Biochemist: The target is a response regulator from a Xanthomonadales bacterium: MTVPLLRSQAAILVVDDDPDILDLVEILVSEAGLQPHCHADGDSALAALDRGDCEPALALLDILMPVMDGHELADALRQRRPQLPILFVSGFSPRRVSISDEGGPTALLHKPFRPQQLLEQIRLLLEQV

The starting antibody Fv: VH: QVQLVQSGAEVKKPGASVKVSCKASGYNFKFYDMHWVRQAPGQGLEWIGEFLIVFSVTNYNEKFKSKATMTVDTSTNTAYMELSSLRSEDTAVYYCASLVIVGKDYGNYYWGQGTLVTVSS VL: DIQMTQSPSSLSASVGDRVTITCSASSSVTNLYWYQQKPGKAPKLLIYDASHLQSGVPSRFSGSGSGTDYTFTISSLQPEDIATYYCQQLDNTSSTFGQGTKVEIK

How does it sit?

Structural biologist: Every structure and binding effect here is a prediction from modelling, not a measurement. Numbering is sequential along each chain; HC and LC mark the antibody's heavy and light chains, and unmarked residues are the target's. HC F31 lies against helical D23, L24 and I27, while HC F55 spans I21, L24 and loop residues K111 to F113. HC E50 and LC CDR3 meet R114.

Biochemist: HC N28 grazes I27, HC L99 rests on Q116, and HC K104 brushes E31 and G33. Are HC N28R, L99G and K104P favourable together?

Structural biologist: Yes, predicted favourable; this mutant becomes the working design. The arginine still only grazes I27, and the glycine and proline make no steady contact, so the contacts don't explain the gain.

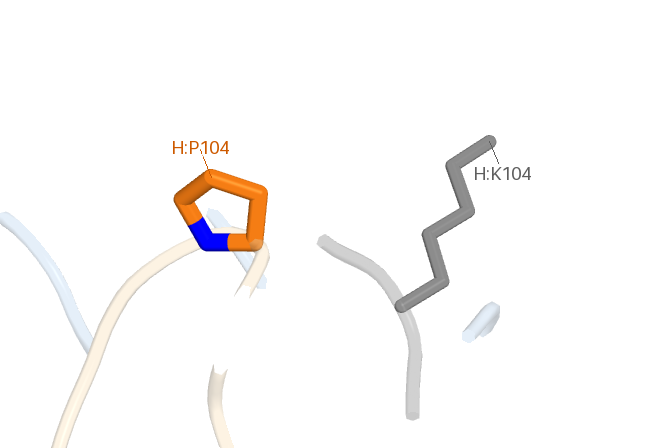
HC K104P, the old binder overlaid on the new pose, with old side chains gray, new ones orange and target residues blue when close enough to draw, as none is here. The close-ups each come from a single predicted structure, whose polar contacts are dashed; the discussion ignores those that don't recur across predictions.

Biochemist: Next come HC Y32A, T58I and I101L with LC H52S. Of these positions, only HC I101 now holds a contact, with P115. Positive, negative or null?

Structural biologist: Positive in the model, and all are carried forward. HC L101 reaches both L24 and P115, and HC Y106 settles against P115. Better hydrophobic coverage may help, though credit can't be apportioned.

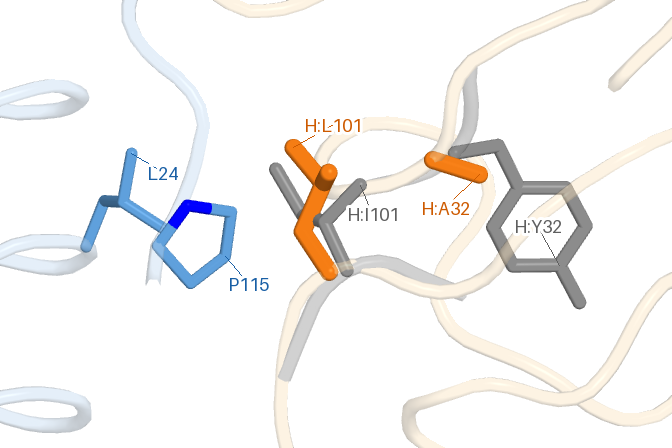
HC I101L and Y32A with target L24 and P115.

Biochemist: HC N108 has no stable target contact. What's the likely effect of HC N108L?

Structural biologist: A gain is expected, giving the new working design. The leucine makes no contact either, so its influence is presumably indirect. HC K30 trades packing on D20 for a salt bridge to D23, HC L52 meets R114, and LC N92 gains a backbone hydrogen bond there.

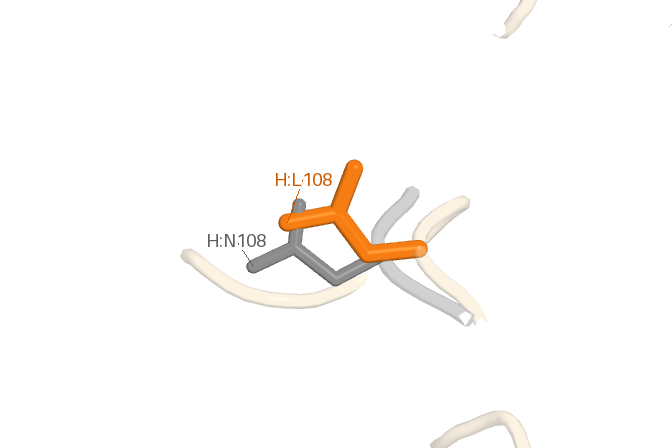
HC N108L, with no target residue near enough to draw.

Biochemist: HC F55 spans helix and loop, HC Y106 covers P115, and LC D91 and N92 make backbone hydrogen bonds with R114. Is combining HC F55M and Y106V with LC D91W and N92H neutral?

Structural biologist: No, it's predicted detrimental. Methionine retains only P112 and F113, while valine and tryptophan disengage; histidine preserves its backbone bond. Losing the aromatic packing plausibly contributes.

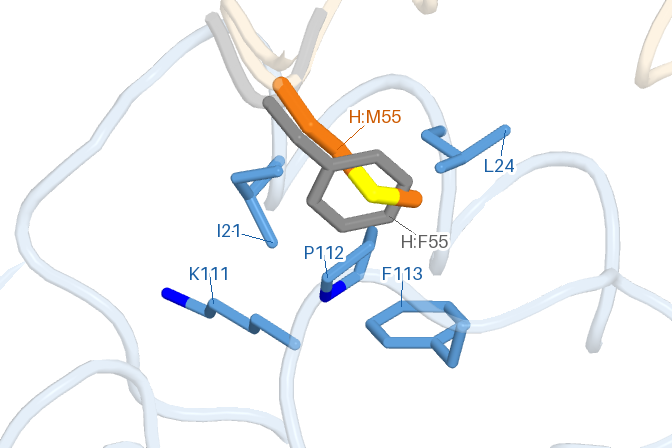
HC F55M with target I21, L24 and K111 to F113.

Biochemist: HC F31 lies along the helix, HC L52 touches P112 and R114, HC V102 touches I27 and L28, and HC G103 hydrogen-bonds to E31 through backbone. Are HC F31L, L52I, V102Q and G103K favourable?

Structural biologist: No, strongly unfavourable by prediction. Leucine merely skims the helix, isoleucine loses R114, glutamine loses L28, and the E31 bond disappears. The helix's hydrophobic face probably ends up poorly covered.

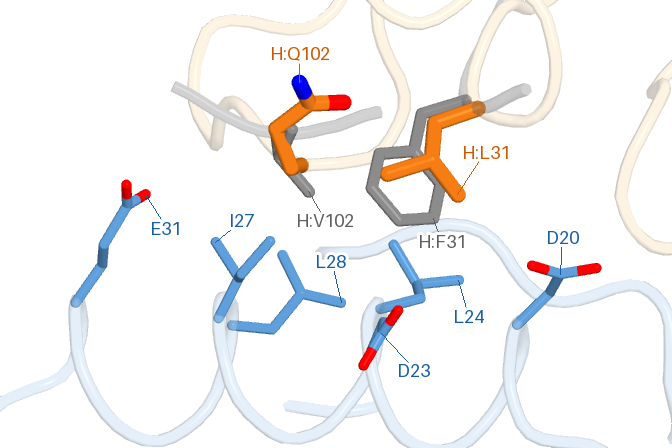
HC V102Q and F31L with target residues including L24, I27 and L28.

Biochemist: What about HC F55V alone, replacing the ring between helix and loop: positive, negative or null?

Structural biologist: Strongly negative in the prediction, with no reliable binding arrangement. Valine is hydrophobic but probably too short to span I21, L24 and F113.

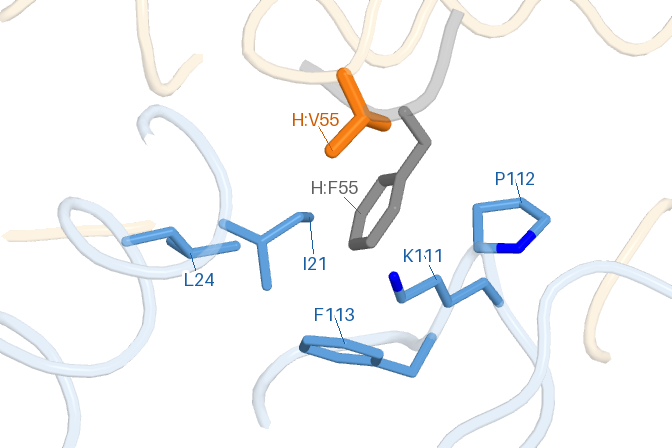
HC F55V with target I21, L24 and K111 to F113.

Biochemist: HC V54 touches D20, HC V57 touches P112, HC L101 bridges L24 and P115, and LC N92 bonds to R114. What's expected from HC V54L, V57K and L101I with LC N92S?

Structural biologist: A loss, according to the model. The pose shifts, isoleucine exchanges L24 for L28, and serine only brushes R114. HC L54 reaches L24, but HC F55 leaves it, so the new contacts apparently don't repay those lost.

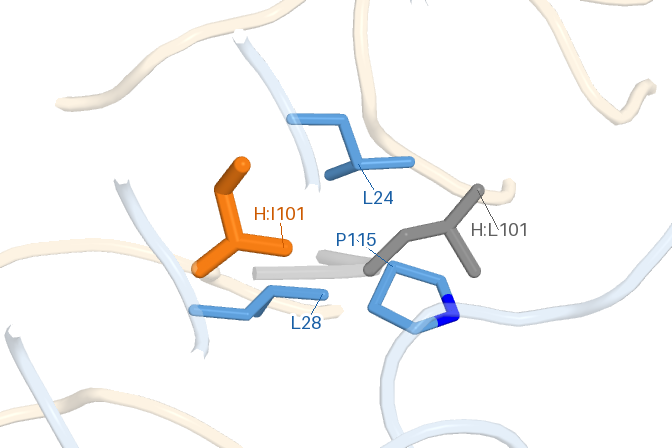
HC L101I with target L24, L28 and P115, the old binder overlaid on the new pose.

Biochemist: HC G103 bonds to E31, while LC L90 and D91 hold R114. Is HC G103N with LC L90Y and D91S neutral?

Structural biologist: No, it's modelled as detrimental. All those contacts vanish, and HC L101 leaves P115. Lysine at HC 103 also lost the E31 bond, suggesting that glycine permits the necessary backbone shape.

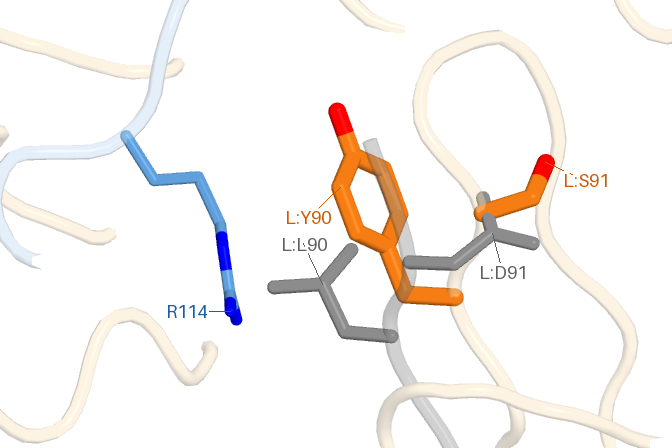
LC L90Y and D91S with target R114.

Biochemist: HC F31 and F55 both cover L24, LC N92 bonds to R114, and LC T93 has no steady partner. Are HC F31R and F55L with LC N92G and T93V favourable?

Structural biologist: No, the prediction is much worse, and the complex can't be placed confidently. Removing both rings from the hydrophobic patch is a plausible cause.

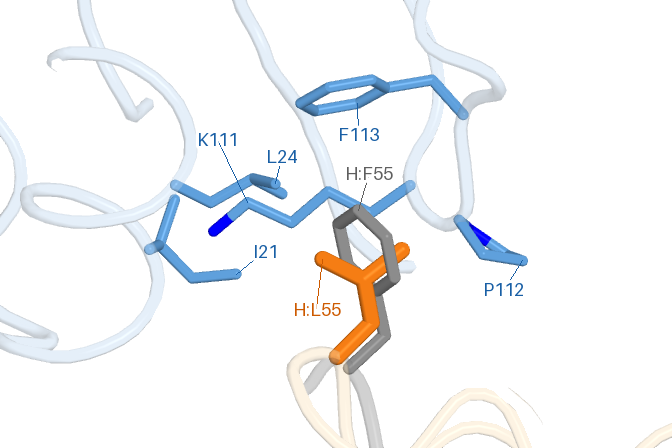
HC F55L with target I21, L24 and K111 to F113, the mutant overlaid on the earlier design's pose.

Biochemist: In the working design, HC R28 pairs with D23, and HC L52 and F55 meet at P112. Are HC R28S, L52I and F55I positive, negative or null?

Structural biologist: The computed effect is very negative, without a trustworthy pose. Serine can't form that salt bridge, and isoleucine probably can't match the ring's reach.

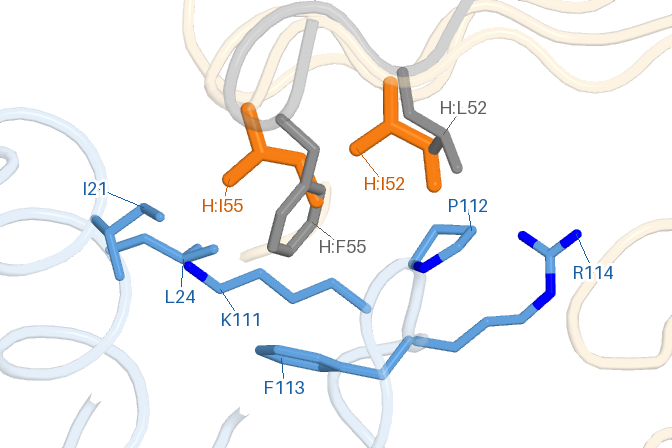
HC F55I and L52I with target residues including L24, P112 and R114.

Biochemist: HC D33 and E50 form salt bridges with R114, LC L90 leans on it, and HC Y106 covers P115. What's the likely effect of HC D33Y, E50N and Y106E with LC L90G?

Structural biologist: The predicted effect is weaker binding. The new glutamate pairs with R114, but the original bridges and the leucine's packing disappear. A relocated charge seemingly can't replace that whole arrangement.

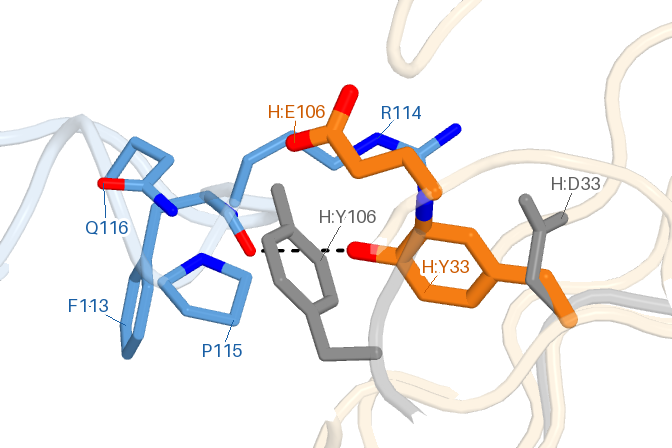
HC Y106E and D33Y with target F113 to Q116, the old binder overlaid on the new pose.

Biochemist: HC F31 and F55 cover the hydrophobic patch, HC E50 holds R114, and HC Y106 touches P115. Are HC F31E, E50D, F55Y and Y106L neutral together?

Structural biologist: No, they're predicted to be severely detrimental, and no dependable pose emerges. Glutamate may repel D23, and tyrosine's hydroxyl may fit poorly, but neither replacement is isolated.

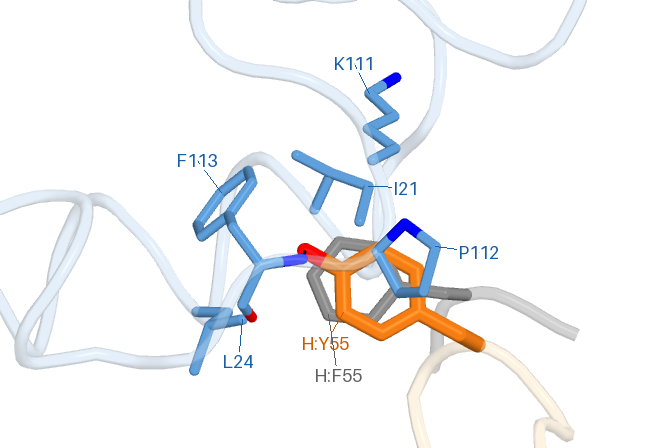
HC F55Y with target I21, L24 and K111 to F113.

Biochemist: HC L101 touches L24 and P115. Is HC L101I favourable by itself?

Structural biologist: No, predicted unfavourable. Isoleucine keeps both partners, though HC L52 loses R114. Branching nearer the backbone may subtly worsen the fit, consistent with leucine's arrival in an earlier improved mutant.

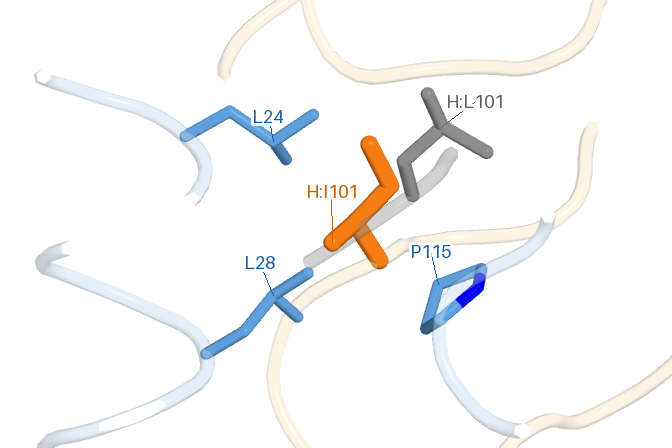
HC L101I with target L24, L28 and P115.

Biochemist: LC N31 just brushes Q116. Is LC N31G positive, negative or null?

Structural biologist: Essentially null in the model, so the working design stands. Glycine loses that touch, and LC N92 loses its R114 bond, suggesting neither matters much.

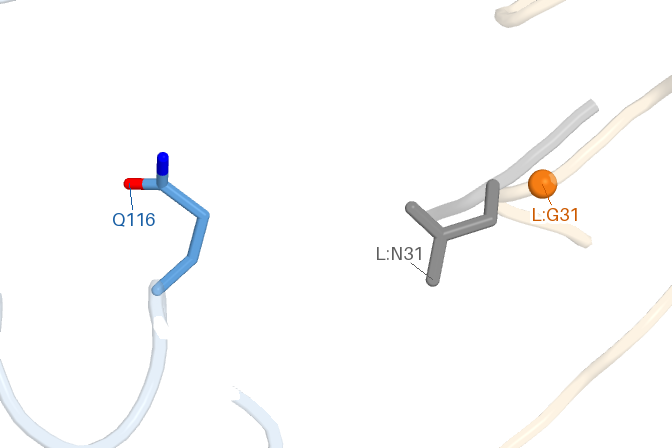
LC N31G with target Q116.

Biochemist: And the likely effect of LC N31L, at that same light contact with Q116?

Structural biologist: No real change is expected. Leucine grazes R114 and Q116, while HC L52 and LC N92 let go of R114. The position seems peripheral.

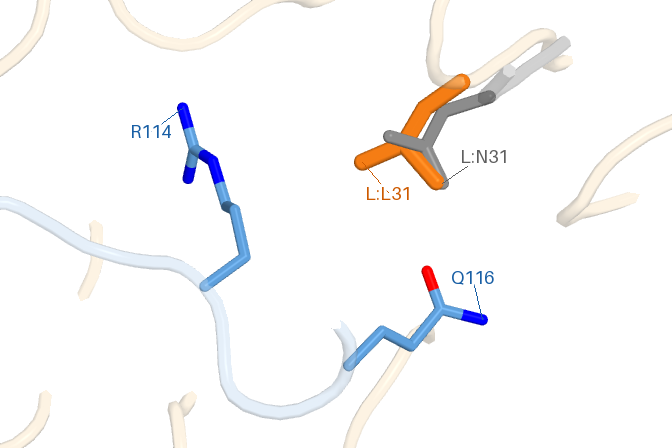
LC N31L with target R114 and Q116.

Biochemist: HC V54 rests against D20. Is HC V54D neutral?

Structural biologist: No, a large loss is predicted, with no convincing pose. A carboxylate beside D20 probably brings charge repulsion and is costly to bury.

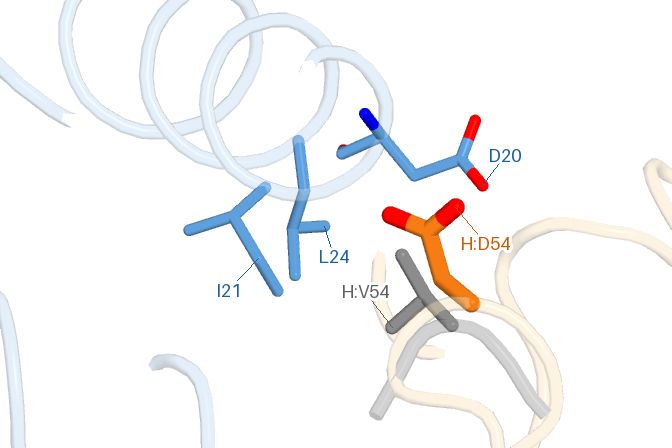
HC V54D with target D20, I21 and L24.

Biochemist: Which design is best overall?

Structural biologist: The third mutant, carrying HC N28R, Y32A, T58I, L99G, I101L, K104P and N108L with LC H52S. Its interface is confidently modelled, and it is predicted to bind far better than the start.

Its sequence: VH: QVQLVQSGAEVKKPGASVKVSCKASGYRFKFADMHWVRQAPGQGLEWIGEFLIVFSVINYNEKFKSKATMTVDTSTNTAYMELSSLRSEDTAVYYCASGVLVGPDYGLYYWGQGTLVTVSS VL: DIQMTQSPSSLSASVGDRVTITCSASSSVTNLYWYQQKPGKAPKLLIYDASSLQSGVPSRFSGSGSGTDYTFTISSLQPEDIATYYCQQLDNTSSTFGQGTKVEIK

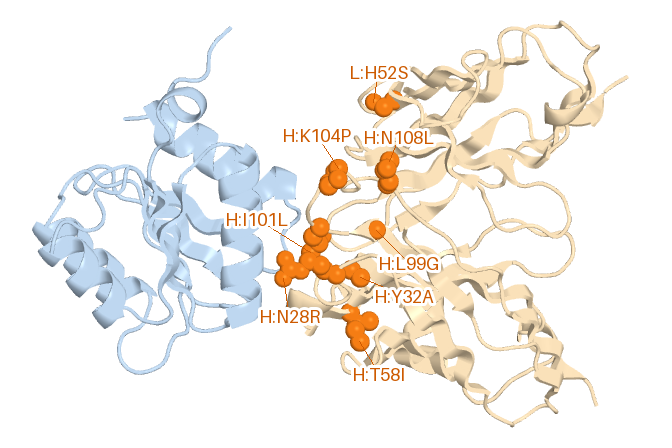
The final complex, target pale blue and binder pale orange, with side chains changed from the start as orange spheres.

Biochemist: What does this target want from a binder?

Structural biologist: The predictions favour hydrophobic coverage of its helix and neighbouring loop: phenylalanine at HC 55, leucine at HC 101 and, on evidence from combined replacements, phenylalanine at HC 31 and valine at HC 102. The favoured design also meets acidic D20 and D23 with basic HC R28 and K30, surrounds R114 with acidic HC D33 and E50 plus LC L90, and keeps HC G103 for the backbone bond to E31. LC 31 appears tolerant. Avoid shrinking HC F55, restoring isoleucine at HC 101, stripping R114 of its partners, or putting an acid at HC 54 beside D20.